# Nanobody substitutions against a Flavobacteriaceae ferredoxin subunit

A glutamate at the head of a short stretch bracketed by cysteines marks this site, which is built almost entirely of loops. The target is a Flavobacteriaceae protein annotated as the ferredoxin subunit of a nitrite reductase or ring-hydroxylating dioxygenase, possibly just one domain of it. The binder is a 115-residue nanobody.

Target sequence: MKKLIIPFCFLLLSGCVDNTTIINNCFLNVYISGTINLNNPQFLNLQVPLGYASATIDGRDLLIIKSTSSYKAYDLECPEADCSDKMTFDGLKLICPCSKKEYNSLNGSPIDGEGCFALEYNVMQTNNSTLQITR

Starting nanobody: QVQLVESGGALVQPGGSLRLSCAASGFTVRLSRMRWYRQAPGKEREWVAGMVPLSAYKSYEDSVKGRFTISRDDARNTVYLQMNSLKPEDTAVYYCNVKLGGDYWGQGTQVTVSS

In silico complex, binder last:
């Protein structure tokens, strides 16, 4: 019997426990760390279902979306470096204004099935009024 | 500190070719989102070409597709724009750009396409 556990599975567990091991190769030199206060008037839309708001953290423009049980945050820079203007959001999709390329707001994937994903940031609600947003 | 220095702009005839260079310091080009822009007299600065890290994707504005190529030399930390089949409407000041939180720009290099 060989239970050879090689605990490589446990080393990969650190990746399995934390979605931040999913690498977006289109955004390698992008790091942020910041918080937002949900009680700030700028973020009141994040307190309603499917609400969204924008924020700037460490010089990056973000879209924050309240999903059913959590929050998502996306960088608003066009993922393929194909525009200087930030993406717009229509309630379902992120849209690059120069290329018209569209991205799914649930996971950042390009809707035409090819190319870069939109950059998703890690969002953790640390108490009733605070989101921590990091990468 | 981040610095971008463009060079290689010149006067060329229509149909000619030109290679622009953007020497970068203070960050690693290979790992960065690099772009070329241009601004013609009396017009807004417009995006021309972009390259994501590791050359995974390159993108071009429609009017330059097939004529312009963005590339890089990692050993020199330099980005290039190869411009072929040049037309008078390509006349502009060309700028290199990187976004590292905020945007950084070079001073530009003048390209003039005229007979």
């Amino acid at each position: 019997m060989k239970k050879l556990i090689i605990p490589f599975c446990f080393l990969l567990l650190s990746g399995c426990v934390d979605n931040t091991t999913i690498i977006n190769n289109c955004f390698l030199n992008v790091y942020i760390s910041g918080t937002i206060n949900l009680n700030n008037p700028q973020f009141l839309n994040l307190q309603v279902p499917l609400g969204y708001a924008s924020a700037t953290i460490d010089g990056r423009d973000l879209l924050i979306i309240k999903s059913t049980s959590s929050y998502k945050a996306y960088d608003l820079e066009c993922p393929e470096a194909d525009c200087s203007d930030k993406m717009t959001f229509d309630g379902l999709k992120l849209i690059c204004p120069c290329s018209k390329k569209e991205y799914n707001s649930l996971n950042g994937s390009p809707i035409d099935g090819e190319g870069c994903f939109a950059l998703e940031y890690n969002v953790m609600q640390t108490n009733n009024s605070t989101l921590q947003i990091t990468r | 500190q981040v610095q971008l220095v463009e060079s290689g702009g010149a006067l060329v005839q229509p149909g000619g070719s030109l290679r622009l260079s953007c020497a970068a310091s203070g960050f690693t080009v290979r790992l960065s989102r690099m772009r070329w822009y241009r601004q013609a007299p009396g017009k807004e600065r417009e995006w021309v070409a972009g390259m994501v890290p590791l050359s995974a994707y390159k993108s071009y504005e429609d009017s330059v597709k097939g004529r312009f190529t963005i590339s890089r030399d990692d050993a020199r930390n330099t980005v290039y724009l190869q411009m072929n089949s040049l037309k008078p409407e390509d006349t502009a000041v060309y700028y290199c750009n990187v976004k590292l939180g905020g945007d950084y720009w070079g001073q530009g290099t003048q390209v003039t396409v005229s007979s």

All structures and binding effects here come from a prediction model, not from laboratory tests. Numbering is sequential along each chain, with no antibody scheme applied. Each trial makes one substitution in the running best, initially the starting nanobody, and is compared with it.

## Trial 1: p.Lys99Trp

The binder's Lys99, in CDR3, rests against the target's Glu77. What does a bulky tryptophan do here?

Prediction: The variant ranks worse. Trp99 lies against the target's Arg60 instead, and the backbone hydrogen bond from binder Leu31 to target Asn29 disappears. The large ring may unsettle the neighboring loops.

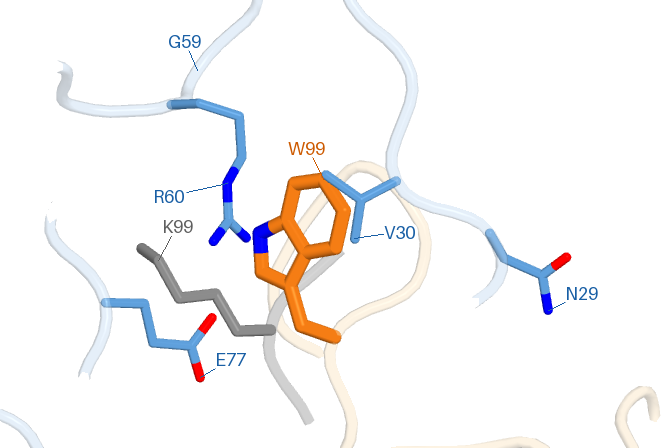
Close-up of p.Lys99Trp near target Arg60 and Glu77, with the old side chain gray, the new one orange and target residues blue. Only one of the repeated predictions is pictured each time, with dashes for its possible hydrogen bonds; the text counts only contacts that most of the models share.

## Trial 2: p.Lys99Glu

What if the same lysine, beside target Glu77, takes the opposite charge?

Prediction: The substitution is predicted to be tolerated, ranking about the same, and the running best is unchanged. Glu99 sits near the like-charged Glu77, but binder Arg35 gains hydrogen bonds to the backbone of target Ala81 and Asp82 while some other contacts lapse. A positive charge at 99 seems dispensable.

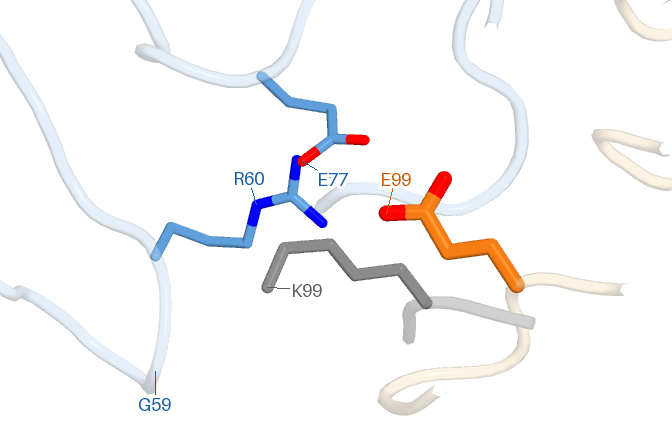
Close-up of p.Lys99Glu with target Arg60 and Glu77.

## Trial 3: p.Arg35Glu

The binder's Arg35, in CDR1, forms a salt bridge with target Glu77 and a hydrogen bond to the backbone of Cys83. How does charge reversal fare here?

Prediction: Predicted affinity falls sharply, and the model cannot place the nanobody reliably. Glutamate probably repels Glu77, and it cannot donate arginine's hydrogen bonds.

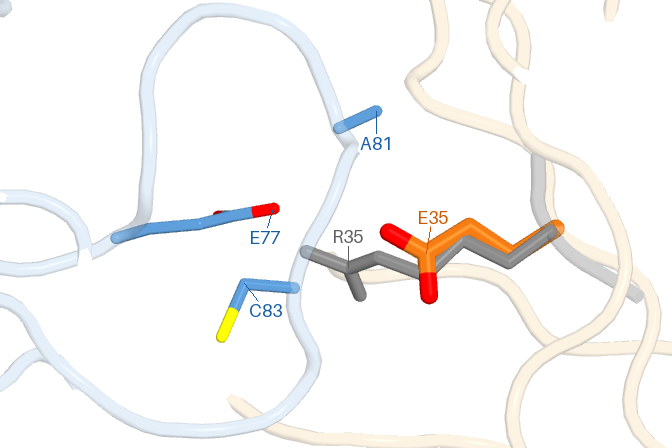
Close-up of p.Arg35Glu with target Glu77, Ala81 and Cys83.

## Trial 4: p.Pro53Ile

The binder's Pro53, in CDR2, nestles against target Cys26 and Leu28. Can isoleucine, also nonpolar, stand in?

Prediction: The calculation strongly disfavors it and finds no dependable binding arrangement. Proline's ring may hold the loop in shape, or the branched replacement may not fit.

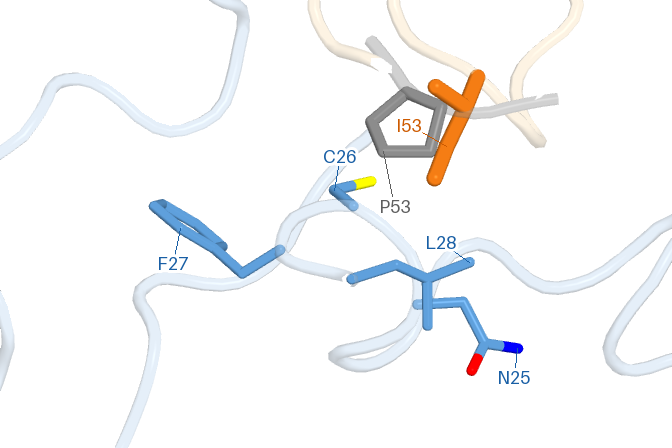
Close-up of p.Pro53Ile with target Cys26, Phe27 and Leu28.

## Trial 5: p.Arg35Ala

What happens when binder Arg35, partner of target Glu77 and Cys83, is trimmed to alanine?

Prediction: The variant is predicted to bind far worse, again with no trustworthy placement. Alanine brings no repelling charge, which suggests that this position needs to reach the target and interact with it.

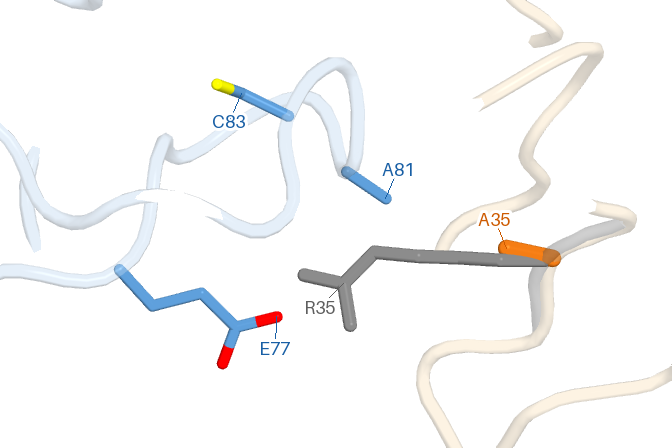
Close-up of p.Arg35Ala, overlaid on the earlier design's pose, with target Glu77, Ala81 and Cys83.

## Trial 6: p.Leu100Asp

The binder's Leu100, in CDR3, only grazes target Asn29. What follows from a shorter, acidic side chain?

Prediction: Predicted affinity rises, and p.Leu100Asp enters the running best. Asp100 settles against Asn29, and the backbone of binder Lys99 gains a hydrogen bond to target Arg60. Aspartate plausibly suits these polar, partly positive surroundings better than leucine does.

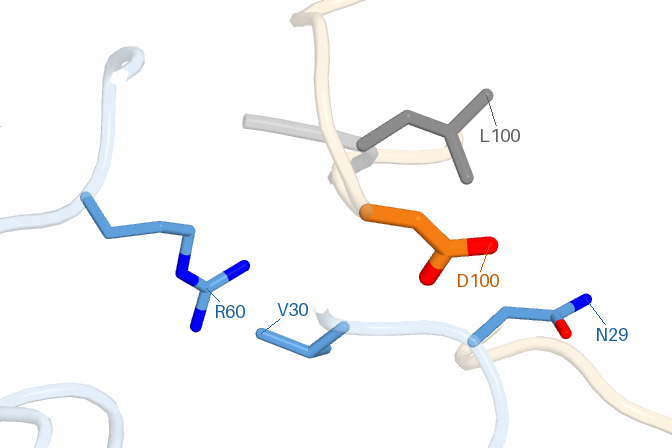
Close-up of p.Leu100Asp with target Asn29, Val30 and Arg60.

## Trial 7: p.Arg33Ser

The binder's Arg33, in CDR1, hydrogen-bonds to the backbone of target Cys26, Cys78 and Pro79, forms a salt bridge with Glu77, and lies against Phe27 and Ala81. It is also near the like-charged Arg60. How does a small serine compare?

Prediction: It ranks worse. Ser33 merely brushes Cys26, Glu77 and Ala81, and the new CDR3 contacts with Asn29 and Arg60 vanish. Serine appears too short to reach arginine's partners.

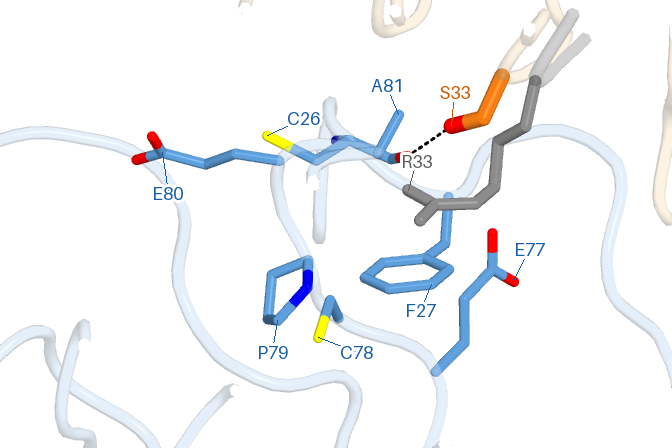
Close-up of p.Arg33Ser with target Cys26, Phe27 and the stretch from Glu77 to Ala81.

## Trial 8: p.Arg33Glu

Binder Arg33 has both acidic Glu77 and basic Arg60 of the target nearby. What would glutamate make of that setting?

Prediction: The substitution is predicted to be severely damaging, and no credible complex emerges. A carboxylate facing Glu77 and backbone carbonyl oxygens probably costs more than any attraction to Arg60 repays.

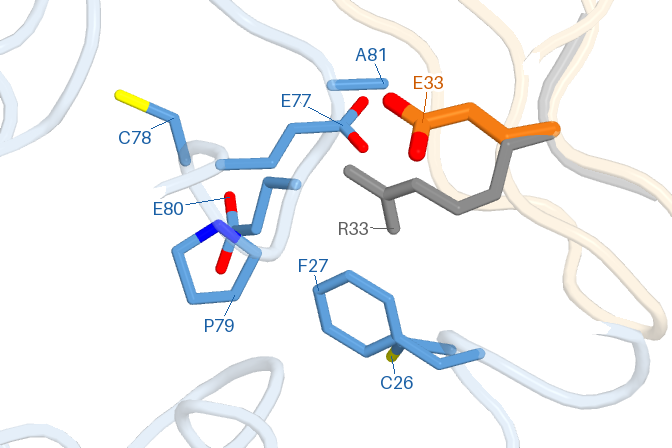
Close-up of p.Arg33Glu, overlaid on the earlier design's pose, with target Cys26, Glu77, Cys78 and Pro79.

## Trial 9: p.Ala56Gly

The binder's Ala56, in CDR2, has no lasting contact with the target. Does removing its methyl group matter?

Prediction: The calculation disfavors the change. Gly56 also stays clear of the target, but binder Tyr57 loses target Cys26 and binder Ser32 loses its hydrogen bond to Asn29, while binder Leu54 picks up Asn25. The effect looks indirect, perhaps through a more flexible loop.

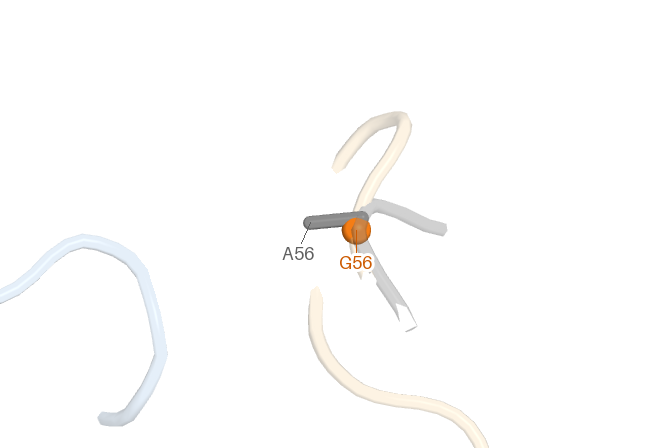
Close-up of p.Ala56Gly, with no target residue near enough to be drawn.

## Trial 10: p.Arg33Met

Methionine is long and flexible but uncharged. Can it replace binder Arg33 among target Glu77 and the surrounding backbone?

Prediction: The variant is predicted to bind much worse. Met33 touches Cys26, Phe27, Glu77, Pro79 and Ala81, yet makes neither the hydrogen bonds nor the salt bridge. The binder's hydrogen bonds to Asn29 and Arg60 also go. Filling the space is apparently insufficient, though the contacts do not clearly explain why the drop exceeds serine's.

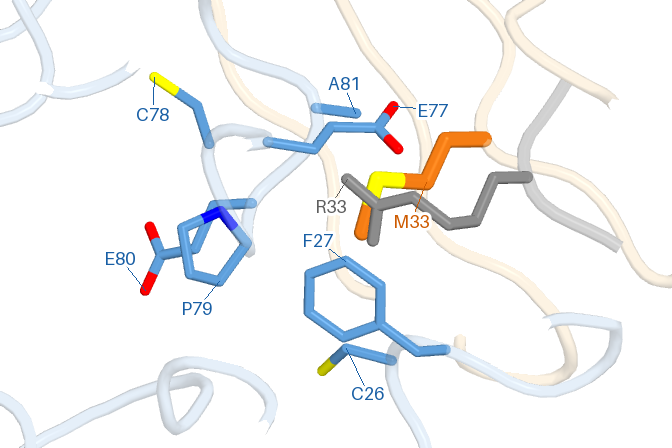
Close-up of p.Arg33Met with target Cys26, Phe27 and the stretch from Glu77 to Ala81.

## Trial 11: p.Asp100His

The binder's Asp100 lies against target Asn29. How does histidine, polar but larger, perform?

Prediction: Predicted affinity falls. His100 keeps no persistent target contact, and binder Leu31 and Ser32 lose their hydrogen bonds to Asn29, as does Lys99 to Arg60. Polarity alone seems inadequate, so aspartate's size or charge probably matters.

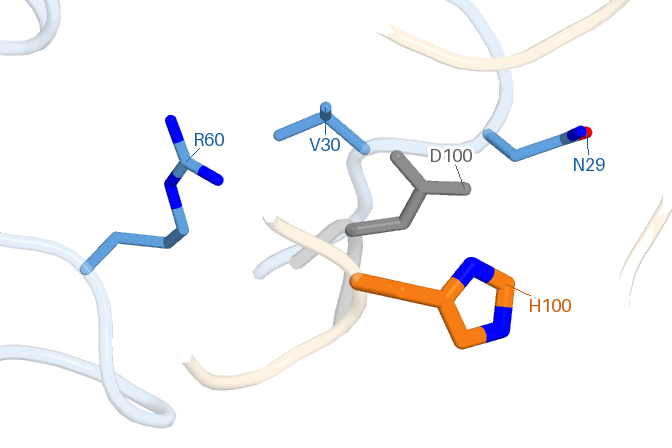
Close-up of p.Asp100His with target Asn29, Val30 and Arg60.

## Trial 12: p.Arg35Tyr

In the running best, binder Arg35 leans on target Glu77 and forms a salt bridge with it. What does tyrosine do in its place?

Prediction: The substitution is predicted to be advantageous and joins p.Leu100Asp in the running best. Tyr35 hydrogen-bonds to Glu77 and rests against Ala81, while binder Lys99 regains contact with Glu77. The position apparently needs reach and a hydrogen-bond donor more than a positive charge.

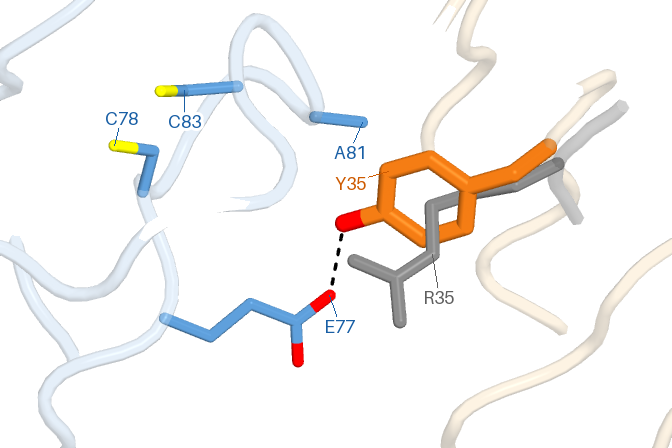
Close-up of p.Arg35Tyr with target Glu77, Cys78, Ala81 and Cys83.

## Trial 13: p.Tyr35Phe

Binder Tyr35 meets target Glu77 with its hydroxyl and also touches Ala81. What happens without the hydroxyl?

Prediction: The variant ranks worse. Phe35 keeps the Ala81 contact but cannot hydrogen-bond to Glu77, and binder Lys99 loses touch with that glutamate too. Since only the hydroxyl differs, its bond probably contributes to tyrosine's advantage.

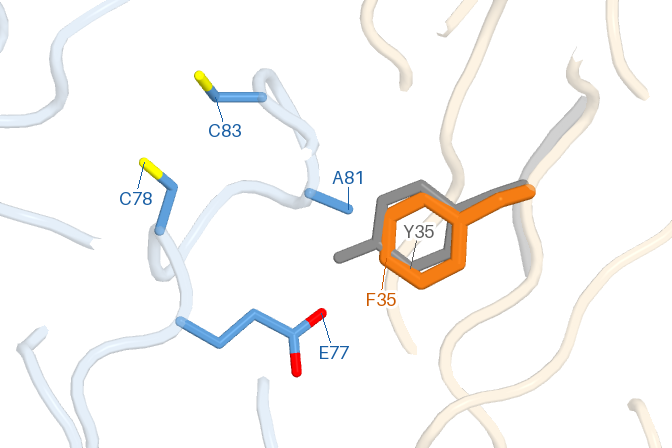
Close-up of p.Tyr35Phe with target Glu77 and Ala81.

## Trial 14: p.Gly50Ala

The binder's Gly50, in CDR2, skims target Ala81. What is the effect of adding a methyl group?

Prediction: Predicted affinity drops steeply. Ala50 makes firmer contact with Ala81, while binder Lys99 loses Glu77. These modest shifts hardly explain so large a fall, but the methyl may crowd a spot where the proteins need to approach closely.

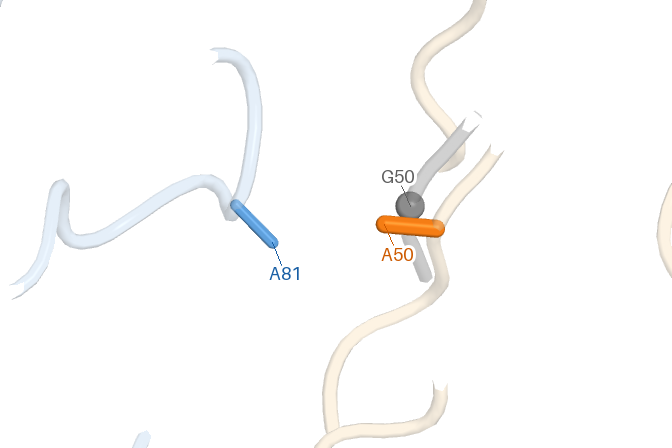
Close-up of p.Gly50Ala with target Ala81.

## Trial 15: p.Gly50Trp

How does a large aromatic ring fare in place of binder Gly50, opposite target Ala81?

Prediction: It ranks far worse, and the model settles on no convincing complex. Together with the alanine result, this suggests there is little room for a side chain.

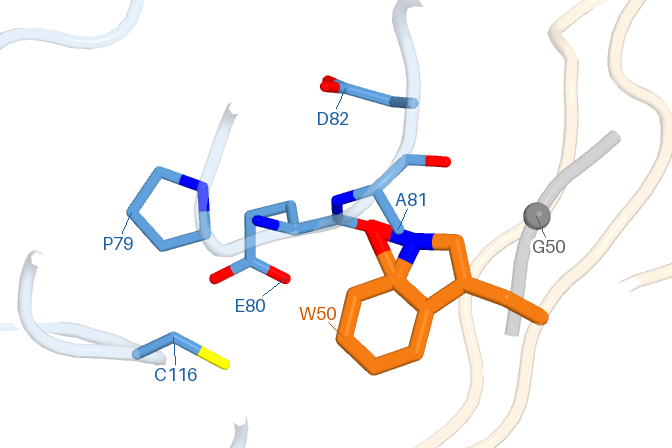
Close-up of p.Gly50Trp with target Pro79, Glu80, Ala81, Asp82 and Cys116.

## Trial 16: p.Gly101Asn

The binder's Gly101, in CDR3, lightly touches target Asn29 and Asp58. What does an amide side chain do here?

Prediction: The variant is predicted to bind better, so p.Gly101Asn is added to the running best. Asn101 hydrogen-bonds to the backbone of target Asn29 and Tyr31. An amide can both donate and accept hydrogen bonds, which likely suits this accessible stretch of backbone.

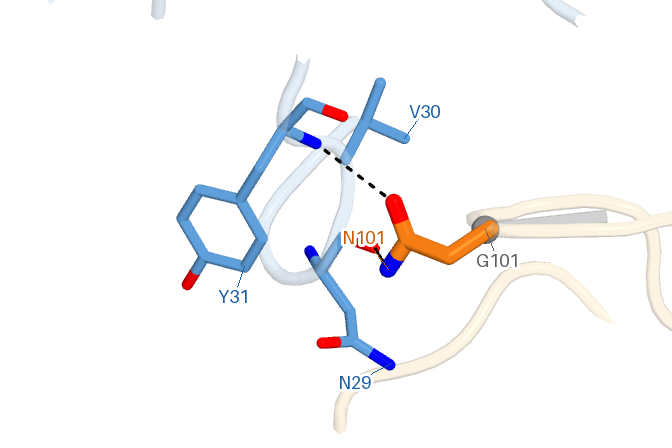
Close-up of p.Gly101Asn with target Asn29, Val30 and Tyr31.

## Trial 17: p.Asp100Leu

Binder Asp100 now contacts target Asn29 and Val30, and its backbone hydrogen-bonds to Arg60. With Tyr35 and Asn101 in place, how does the original leucine compare?

Prediction: The calculation disfavors the reversion. Leu100 keeps the backbone bond but loses Asn29 and Val30. Binder Lys99 lets go of Arg60, and Asn101 trades the backbone of Asn29 for that of target Asp58. Aspartate may help position its neighbors.

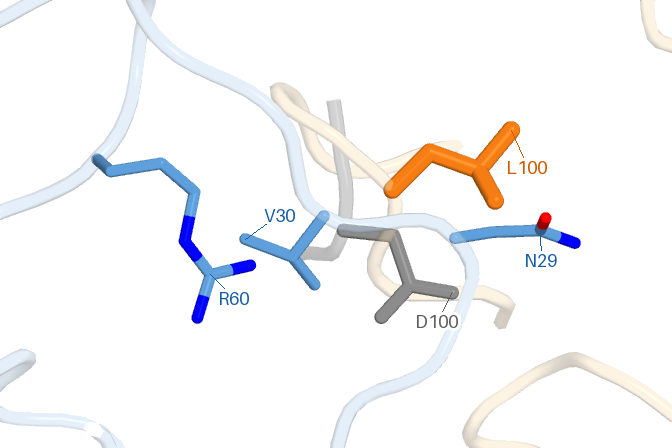
Close-up of p.Asp100Leu with target Asn29, Val30 and Arg60.

## Trial 18: p.Asp100Gly

What if binder Asp100, lying against target Asn29 and Val30, has its side chain removed?

Prediction: The variant is predicted to bind worse. Gly100 retains the backbone bond to Arg60, but the Asn29 and Val30 contacts go, and Asn101 again shifts from Asn29 to Asp58. Aspartate therefore seems to contribute something beyond being less bulky than leucine.

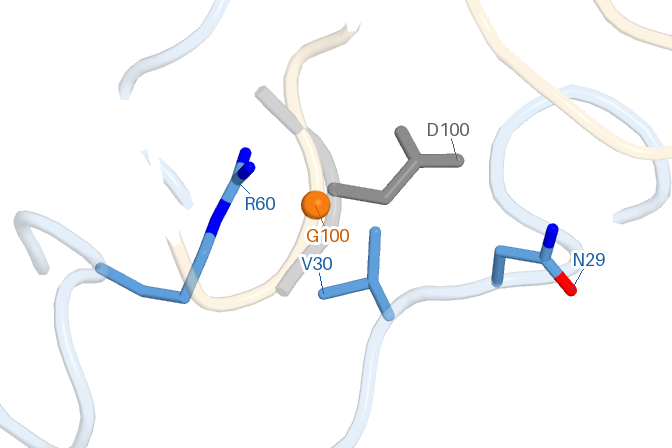
Close-up of p.Asp100Gly with target Asn29, Val30 and Arg60.

## The final design and what the target wants

The best design overall carries p.Arg35Tyr, p.Leu100Asp and p.Gly101Asn. It is predicted to bind far better than the starting nanobody, and its interface is modelled with confidence.

Final nanobody: QVQLVESGGALVQPGGSLRLSCAASGFTVRLSRMYWYRQAPGKEREWVAGMVPLSAYKSYEDSVKGRFTISRDDARNTVYLQMNSLKPEDTAVYYCNVKDNGDYWGQGTQVTVSS

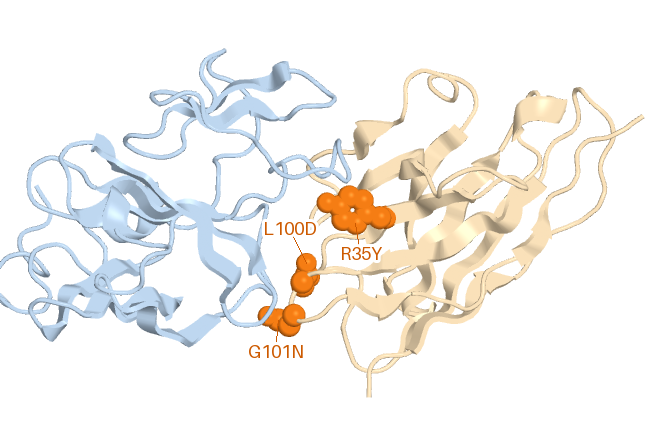
The whole final complex, with the target pale blue, the binder pale orange and side chains that differ from the start shown as orange spheres.

The predictions favor a binder that offers hydrogen-bond donors to target Glu77 and the nearby backbone. Binder position 33 does best as arginine, which pairs with Glu77 and reaches the backbone of Cys26, Cys78 and Pro79. Position 35 favors a long donor, with tyrosine ahead of both arginine and phenylalanine.

In CDR3, the predictions favor small polar side chains: Asp100 against target Asn29 and Val30, and Asn101 bonded to the backbone of Asn29 and Tyr31. Binder positions 99 and 100 hold target Arg60 through their backbones, and 99 accepted either charge in the starting design.

In CDR2, the calculation prefers Gly50, Pro53 and Ala56 to the alternatives tried, with Pro53 covering target Cys26 and Leu28. Binder Val52, Leu54, Tyr57 and Ser59, along with framework Tyr37 and Trp47, complete the modelled interface but were not varied.

The predictions argue against acidic or short side chains at binder positions 33 and 35, and against nonpolar stand-ins that cannot donate a hydrogen bond there. They also disfavor added bulk at 50, isoleucine at 53, glycine at 56, tryptophan at 99, and leucine, histidine or glycine at 100.